# Nanobody interface design against a bacterial P-II protein

The target is a bacterial nitrogen regulatory protein of the P-II family.

Target sequence: MDLIKLEIIISNLYLERLIEKLEGSGVQGYTAVEISRGKGLKQGEQLSEGLLPTSNNTLIFTICDASKTSDIISNIQPFLQERGGKLITYKIEYASGLSS

Starting nanobody, numbered sequentially along the chain: EVQLAESGGGLVEPGGSLRLSCAASGRTSSISRMGWGRQAPGKQRELVATINRQGSAEYVDSVKGRFTISRDNAKNTVYLQMNSLKPEDTAVYYCNALSFLPGGRVDSSWGQGTQVTVSS

Structure prediction before any mutation:
């Protein structure tokens, strides 16, 4: 079975809607991690908040069958593009402990 | 479990101001972010402002510069100062609490809502 990890970074304003879209696409589980600080390579290091804490983003990932990946991406990509979300996919060579 | 109690809604004229409050109770130690959403008639509820424990806030473009979210961590209370109100801001406003739980699960809780009406 071929597995793909979908990794997404999105503003916390839109996190709940993204989770709804993932679950509506048949995603059965996810892991979300609140991001405390980040830097964009395109614009160099940004002062993350000067006087305020930095990140309003969450990293969320899910692991799914490669056969489902195209449909999931089609469902979420327009939403992500409109809101500045980032999506990366990874082929998984080995995984264990993936029972829900 | 988190319970959220909103107050401060009402009727105001365009250009007016209101301040909303929301007190959280219950399992508040897991709350990472608090926020405010709104639902206009016939529309889907949308989150308009969120704030983390450290006071870093984010707003949707339609309210940026007019709304200010703030948080009192000791009281588990979040406030929304709404200035320069427009008829488009008319909605039921809901308090939101977002918790990042063990295992990477996200739990989102919403209050019962408070009506804000902006009308001449």
């Amino acid at each position: 079975m071929d597995l793909i990890k979908l990794e997404i970074i999105i503003s916390n304003l839109y996190l709940e809607r993204l989770i709804e879209k993932l679950e509506g696409s048949g995603v059965q589980g996810y892991t979300a991690v609140e991001i405390s600080r980040g830097k964009g390579l395109k614009q160099g290091e940004q002062l993350s908040e000067g006087l305020l804490p930095t990140s309003n983003n969450t990293l969320i990932f899910t692991i799914c069958d490669a056969s489902k990946t195209s449909d999931i991406i089609s469902n979420i990509q327009p939403f992500l593009q409109e809101r500045g979300g980032k999506l990366i996919t990874y082929k998984i060579e080995y995984a264990s402990g993936l029972s829900s | 479990e988190v319970q959220l109690a909103e107050s401060g809604g009402g009727l105001v004229e365009p250009g007016g101001s209101l301040r909303l409050s929301c007190a959280a109770s219950g399992r508040t130690s897991s709350i990472s972010r608090m926020g405010w959403g709104r639902q206009a008639p016939g529309k889907q509820r949308e989150l308009v402002a969120t704030i983390n424990r450290q006071g870093s806030a984010e707003y949707v473009d339609s309210v940026k510069g007019r709304f200010t979210i703030s948080r009192d961590n000791a009281k588990n209370t979040v406030y929304l100062q709404m200035n320069s109100l427009k008829p488009e801001d008319t909605a039921v406003y809901y308090c939101n609490a977002l918790s990042f739980l063990p295992g990477g699960r996200v739990d989102s809780s919403w209050g019962q809502g408070t009506q804000v009406t902006v009308s001449s």

All structures and binding changes described here are predictions from a computational model, not measurements.

## CDR1 and CDR3 around target Asn12 and Glu34

The first design changes binder Arg33 to Ile and Phe100 to Tyr. Arg33, in CDR1, lies against target Asn12, forms a salt bridge with Glu34 and hydrogen-bonds to Asn56. Phe100, in CDR3, rests on target Leu15, Ala32, Val33, Glu34 and Thr58.

Together the edits are predicted to boost binding, and this design becomes the parent for further edits. Ile33 keeps only the contact with target Asn12, while Tyr100 covers target Val33, Glu34 and Thr58 and adds a hydrogen bond to Thr58. The new hydroxyl may anchor the ring, though neither edit can be credited alone.

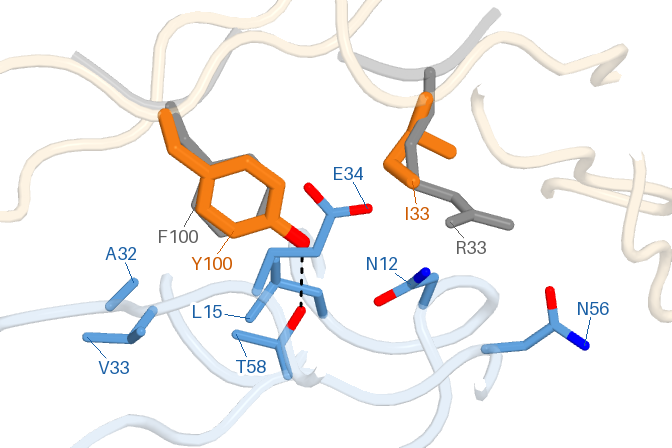
Binder Arg33 to Ile and Phe100 to Tyr, with old side chains in gray, new ones in orange and target residues, including Asn12, Glu34 and Thr58, in blue. In every panel, a dashed line is a polar contact in that particular model; the text counts only contacts that most of the models share.

Next, binder Ile33 to Arg restores the starting residue beside target Asn12, and Tyr100 to Leu replaces the ring on target Val33, Glu34 and Thr58. The design ranks far worse than the parent. Arg33 hydrogen-bonds to target Asn12 and Thr58, but Leu100 reaches only target Glu34. The arginine's bonds apparently cannot make up for the ring's broad contact.

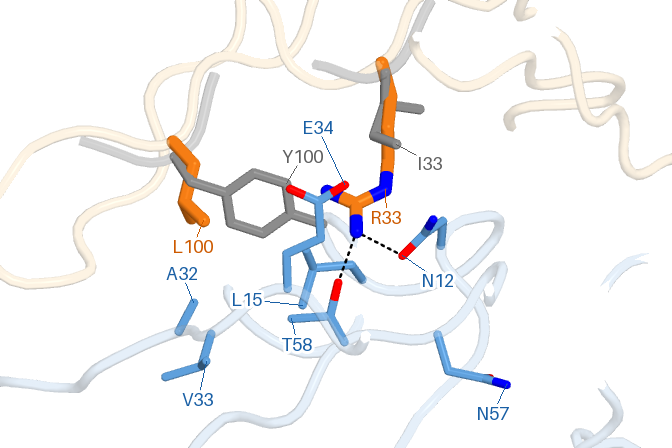
Binder Ile33 to Arg and Tyr100 to Leu near target Asn12, Glu34 and Thr58.

Binder Ile33 to Leu reshapes the side chain on target Asn12. It comes with Glu58 to Tyr, at a CDR2 residue that hydrogen-bonds to target Ser11 and lies against Leu13 and Asn56. Predicted binding is much worse, and the model cannot place the nanobody reliably. Altered branching at 33 or extra bulk at 58 could be responsible.

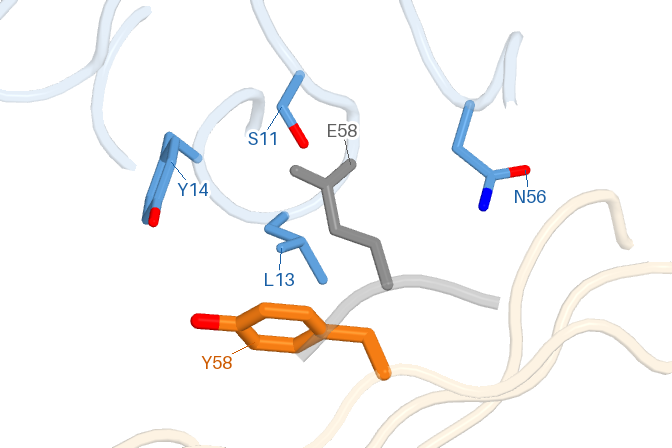
Binder Glu58 to Tyr beside target Ser11, Leu13, Tyr14 and Asn56.

## CDR3 along target Tyr30 through Glu34

Binder Gly104 to Thr and Arg105 to Leu alter neighbors in CDR3. Gly104 shares a backbone hydrogen bond with target Ala32, and Arg105 leans on target Tyr30. These edits are predicted to diminish binding sharply. No dependable pose emerges, so contacts cannot explain the loss, although a branched residue may restrict a loop shape that glycine allows.

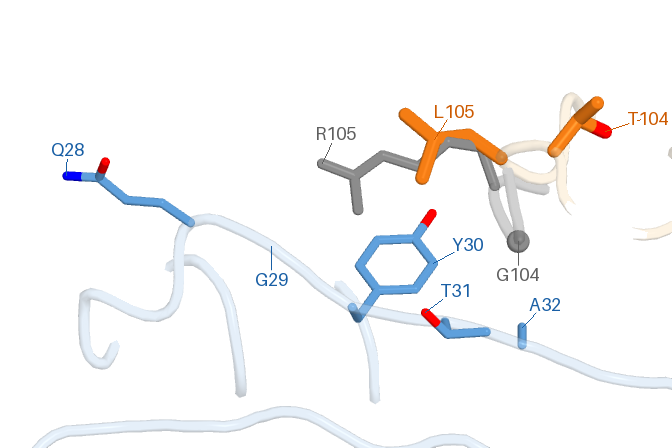
Binder Gly104 to Thr and Arg105 to Leu, laid onto the parent's pose near target Tyr30, Thr31 and Ala32.

Another design pairs binder Gly104 to Thr, at the backbone link to target Ala32, with Tyr100 to His, at the ring bonded to target Thr58. It ranks far worse. Thr104 keeps the backbone link and touches target Thr31. His100 contacts target Ala32, Val33 and Glu34 and bonds to the Ala32 backbone, but no longer meets Thr58. The smaller ring's shorter reach may matter, as may the loss of binder Arg105's contact with target Tyr30.

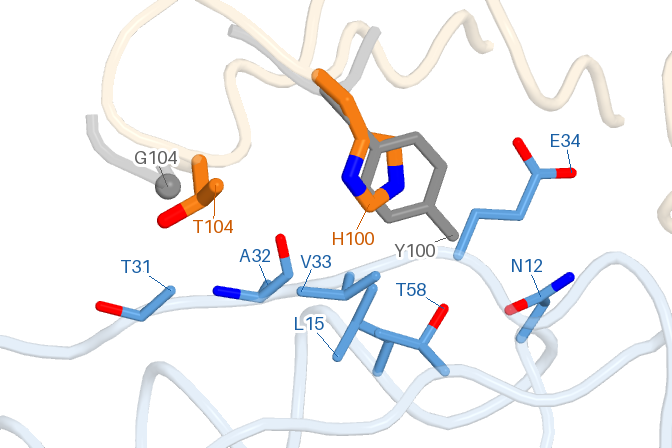
Binder Tyr100 to His and Gly104 to Thr with target Thr31, Ala32, Glu34 and Thr58.

Binder Ile33 to Val shortens the side chain touching target Asn12, while Tyr100 to Arg puts a flexible, charged chain where the ring covers target Val33, Glu34 and Thr58. This nanobody is predicted to bind much worse, and its placement is uncertain. Changing both residues plausibly removes too much close packing from one patch.

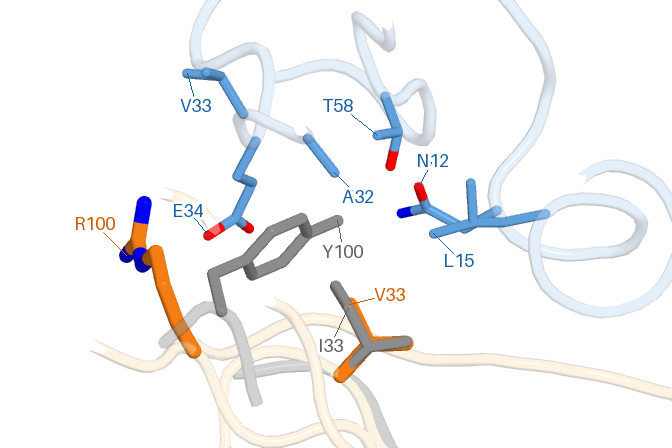
Binder Ile33 to Val and Tyr100 to Arg, overlaid on the parent's pose by target Asn12, Val33, Glu34 and Thr58.

## CDR1 and CDR2 at target Asn12, Leu13 and Glu34

Binder Ile33 to Leu, at the contact with target Asn12, is now combined with Tyr59 to Ser, at a residue that only grazes target Leu13. The result ranks far worse and has no trustworthy pose. Since Tyr59 contributes so little contact, suspicion falls on the shape of residue 33, though the tyrosine could also support the nanobody's own fold.

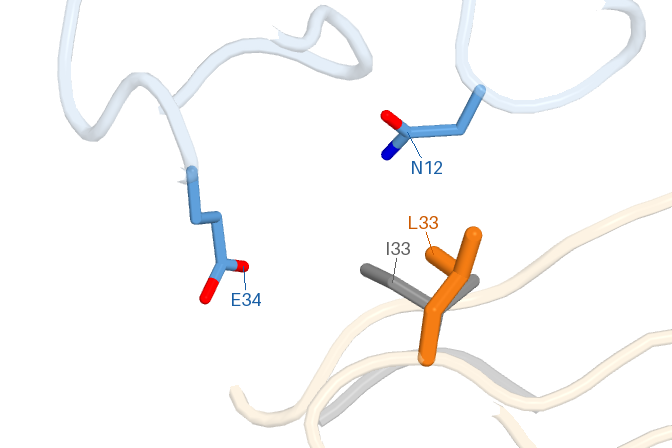
Binder Ile33 to Leu, placed on the parent's pose beside target Asn12 and Glu34.

At the same binder positions, Ile33 to Glu brings a charge to the contact with target Asn12, and Tyr59 to Trp enlarges the ring that skims target Leu13. The pair is predicted to diminish binding greatly, with no reliable arrangement of the complex. Repulsion between the new carboxylate and nearby target Glu34 is one possible cause.

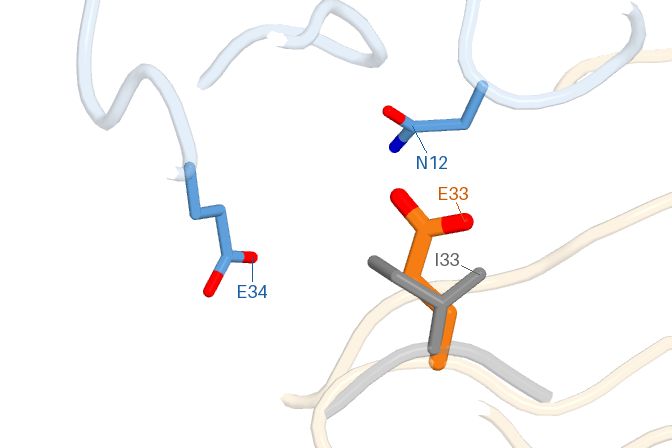
Binder Ile33 to Glu, laid onto the parent's pose with target Asn12 and Glu34.

Binder Ile33 to Glu, again at target Asn12, is next joined by Thr50 to Ala, which trims a side chain resting on target Leu13. This design also ranks far worse, and the model settles on no clear pose. An acid at 33 is common to this design and the previous one, which suggests a poor fit, while alanine may also leave target Leu13 less covered.

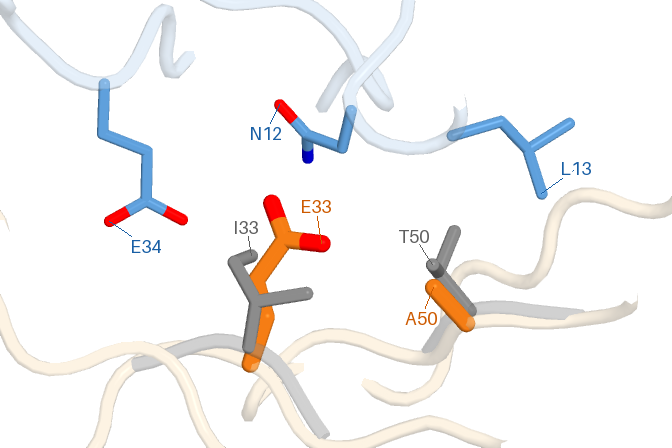
Binder Ile33 to Glu and Thr50 to Ala, superimposed on the parent's pose near target Asn12, Leu13 and Glu34.

Binder Ser32 to Leu replaces a residue that hydrogen-bonds to target Glu34, and Tyr59 to Arg changes one at the fringe of target Leu13. The design is predicted to bind far worse. Leu32 only brushes target Glu34, and Arg59 stays as peripheral as the tyrosine. The lost hydrogen bond is the likeliest explanation, since a leucine side chain has nothing to donate to a carboxylate.

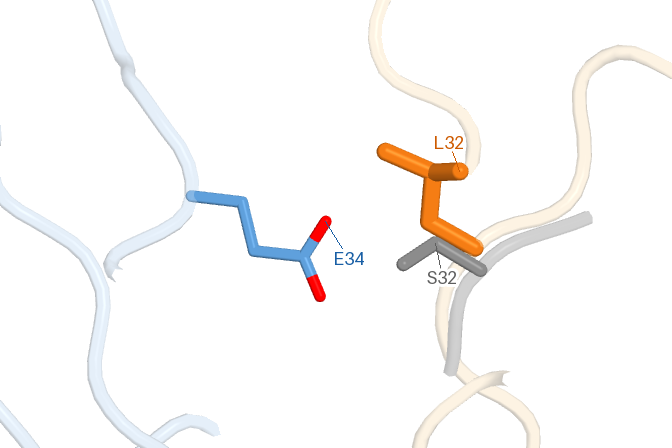
Binder Ser32 to Leu next to target Glu34.

## The flanks at target Asn56 and Glu16

Binder Glu58 to Gln removes the charge from a residue that bonds to target Ser11 and lies against Leu13 and Asn56. Alongside it, Ser108 to Ile replaces a CDR3 residue that hydrogen-bonds to target Glu16. The design ranks better and becomes the parent, carrying Ile33 and Tyr100 forward as well.

Gln58 keeps the glutamate's contacts and adds a hydrogen bond to the backbone of target Asn56, while Ile108 sits against target Glu16 without bonding to it. Binder Thr50 also gains hydrogen bonds to target Asn56, although binder Asn52, Ser56 and Val106 give up bonds to target Ser55, Asn56 and Tyr30, respectively. An amide can donate a hydrogen bond where a carboxylate cannot, which may explain the gain, but the isoleucine's packing could contribute too.

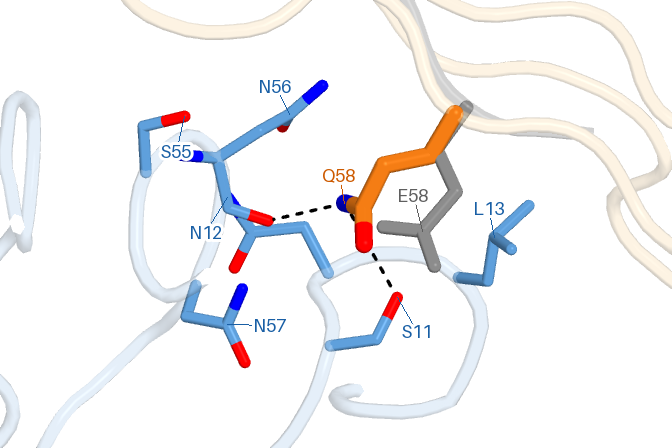
Binder Glu58 to Gln among target Ser11, Leu13, Ser55 and Asn56.

## The surface between target Glu16 and Glu34

In this parent, binder Tyr100 hydrogen-bonds to target Asn12 and Thr58 and covers Val33 and Glu34, while binder Ile108 rests on target Glu16. The edits Tyr100 to Gln and Ile108 to Lys are predicted to diminish binding severely. Gln100 bonds only to the backbone of target Ala32, and binder Ser32 and Thr50 lose their bonds to target Glu34 and Asn56. Lys108 gains a salt bridge to target Glu20, which seems too little to compensate.

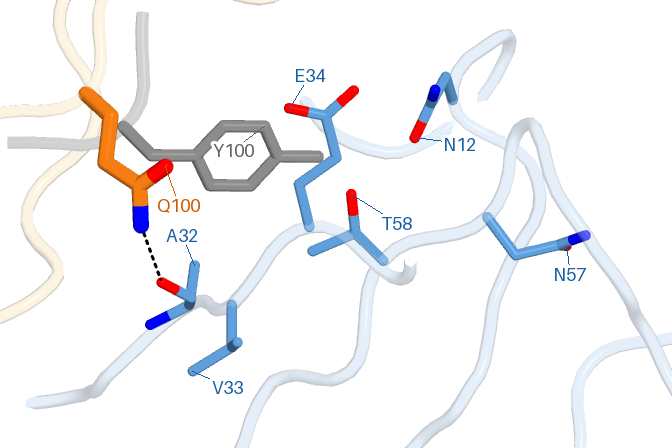
Binder Tyr100 to Gln with target Asn12, Ala32, Glu34 and Thr58.

Binder Ser32 to Tyr replaces the hydrogen-bond partner of target Glu34, and Gly103 to Tyr adds a ring at a position with no lasting target contact. Against the parent, this ranks much worse. Tyr32 lies on target Glu34 without bonding, Tyr103 scarcely reaches target Thr31, and binder Thr50 loses its bonds to target Asn56. As with leucine, a large residue at 32 seems unable to do serine's job, though losing the glycine may also cost something.

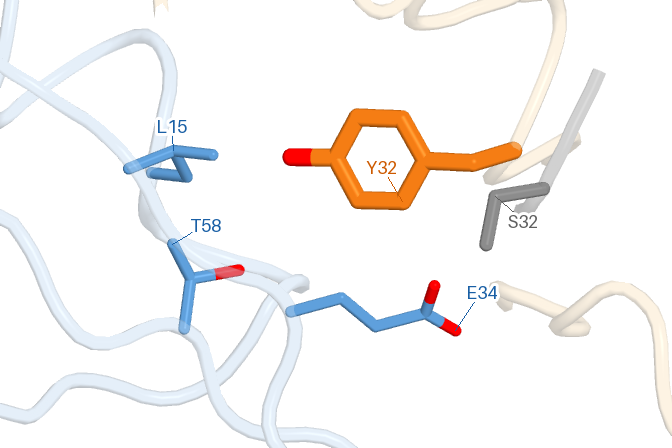
Binder Ser32 to Tyr near target Leu15, Glu34 and Thr58.

Binder Tyr100 to Ser keeps a hydroxyl but removes the ring spanning target Val33, Glu34 and Thr58, while Ile108 to Pro alters the residue on target Glu16. Binding is predicted to be far worse. Pro108 still meets target Glu16, but Ser100 makes no persistent contact, and the bonds from binder Ser32 and Thr50 disappear. A hydroxyl at 100 probably needs the ring to hold it within reach of its partners.

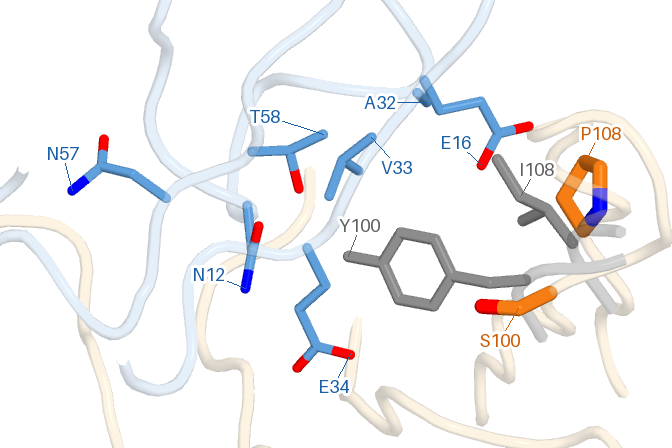
Binder Tyr100 to Ser and Ile108 to Pro with target Glu16, Val33, Glu34 and Thr58.

Binder Tyr100 to Arg replaces the ring bonded to target Asn12 and Thr58, and Val106 to Leu enlarges a residue in faint contact with target Leu15, Ile19, Tyr30 and Ala32. The combination ranks far worse. Arg100 forms a salt bridge with target Glu34 and Leu106 settles against target Leu15 and Ala32, yet the tyrosine's bonds are gone, along with those of binder Ser32 and Thr50. This recurring loss suggests that Tyr100 helps keep the wider interface aligned.

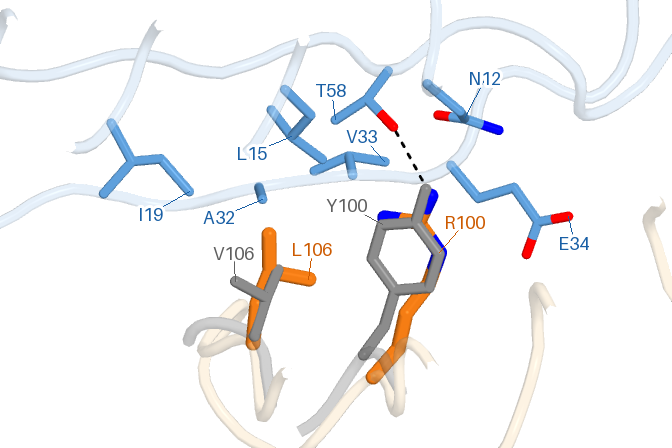
Binder Tyr100 to Arg and Val106 to Leu near target Leu15, Ile19, Ala32 and Glu34.

## CDR2 around target Ser11 and Asn56

Binder Ser56 to Thr adds a methyl group to a residue that hydrogen-bonds to target Ser55 and, through its own backbone, to target Asn56. With it comes Tyr59 to His, at the margin of target Leu13. The design ranks about the same, so the parent stays. Thr56 keeps only the backbone bond, His59 remains marginal, and binder Asn52 gains contact with target Asn56. Both positions appear to tolerate these modest changes.

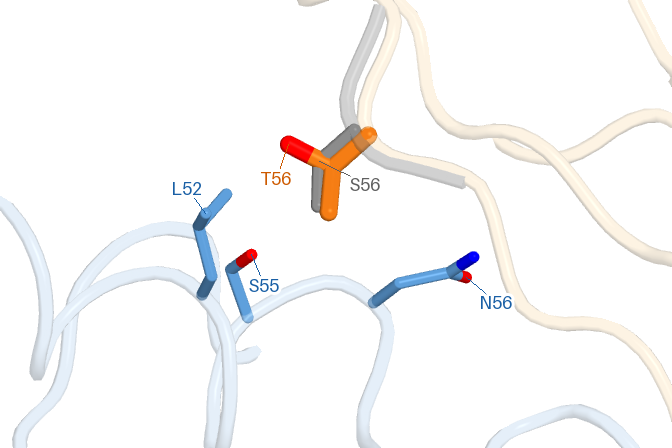
Binder Ser56 to Thr beside target Leu52, Ser55 and Asn56.

Binder Gln58 to Thr shortens the side chain that bonds to target Ser11 and the Asn56 backbone, and Tyr59 to Ile swaps the ring grazing target Leu13. This design is predicted to bind worse. The binder's new Thr58 still touches target Leu13 and bonds to Asn56, but no longer to Ser11, while Ile59 makes little contact. Threonine is probably too short to bridge the polar partners.

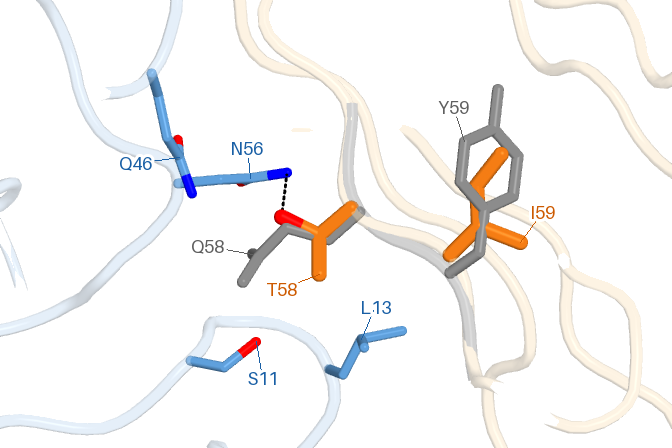
Binder Gln58 to Thr and Tyr59 to Ile near target Ser11, Leu13 and Asn56, with the parent laid onto the new pose.

Binder Gln58 to Leu removes the amide linking target Ser11 and Asn56, and Val106 to Ile extends a side chain lying loosely by target Leu15, Ile19, Tyr30 and Ala32. The pair ranks worse. Leu58 stays against target Leu13 and Asn56 without hydrogen bonds, and Ile106 makes firmer contact with target Leu15 and Ala32. The added packing apparently does not repay the loss of the amide.

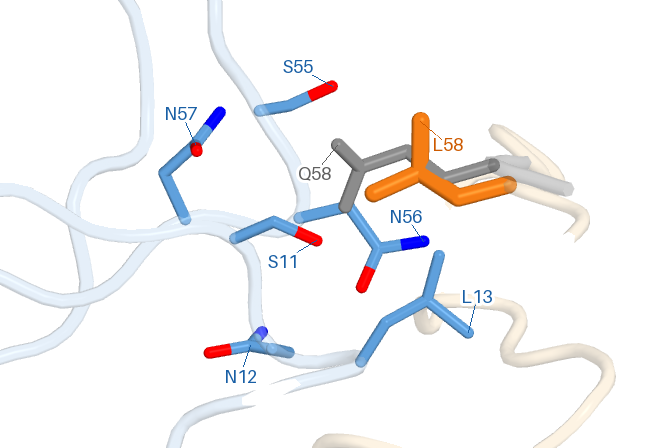
Binder Gln58 to Leu with target Ser11, Leu13 and Asn56.

## The whole interface

The best design carries Arg33 to Ile, Glu58 to Gln, Phe100 to Tyr and Ser108 to Ile. It ranks far better than the starting nanobody, and its interface is predicted with confidence.

Final sequence: EVQLAESGGGLVEPGGSLRLSCAASGRTSSISIMGWGRQAPGKQRELVATINRQGSAQYVDSVKGRFTISRDNAKNTVYLQMNSLKPEDTAVYYCNALSYLPGGRVDISWGQGTQVTVSS

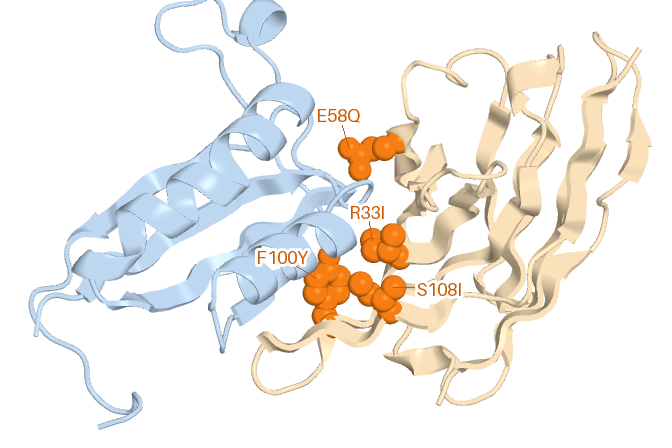
The final complex, with the target in pale blue, the binder in pale orange and side chains that differ from the start as orange spheres.

Because every design changes a pair of residues, preferences at single positions are inferences. The predictions most consistently favor tyrosine at binder position 100, with its ring across target Val33 and Glu34 and hydrogen bonds to target Asn12 and Thr58. Designs with Leu, His, Arg, Gln or Ser there all rank far worse, even when they gain a salt bridge. Nearby, the predictions favor a small hydrogen-bond donor, serine, at binder position 32 and isoleucine at 33. Bulk at 32 and an acid at 33 look unfavorable, and even Leu or Val at 33 cannot be assumed safe.

In CDR2, the predictions favor glutamine at 58, a neutral side chain long and polar enough to link target Ser11 with the Asn56 backbone, over shorter, nonpolar or aromatic alternatives. Binder Thr50 supports this patch and joins framework Leu47 and Val60 around target Leu13. Binder positions 56 and 59 accept conservative edits without a predicted gain.

Elsewhere, the favored design keeps binder Gly104 paired with the backbone of target Ala32 and sets nonpolar Leu98 and Ile108 against target Leu15 and Glu16. Framework Gln44, Arg45 and Trp110, untested here, supply hydrogen bonds to target Arg17 and Glu16. Designs replacing binder Gly103 or Gly104 rank far worse, so these glycines are best kept. Overall, the predictions favor close packing with well-placed neutral hydrogen bonds, and disfavor trading those bonds for extra charge or hydrophobic bulk.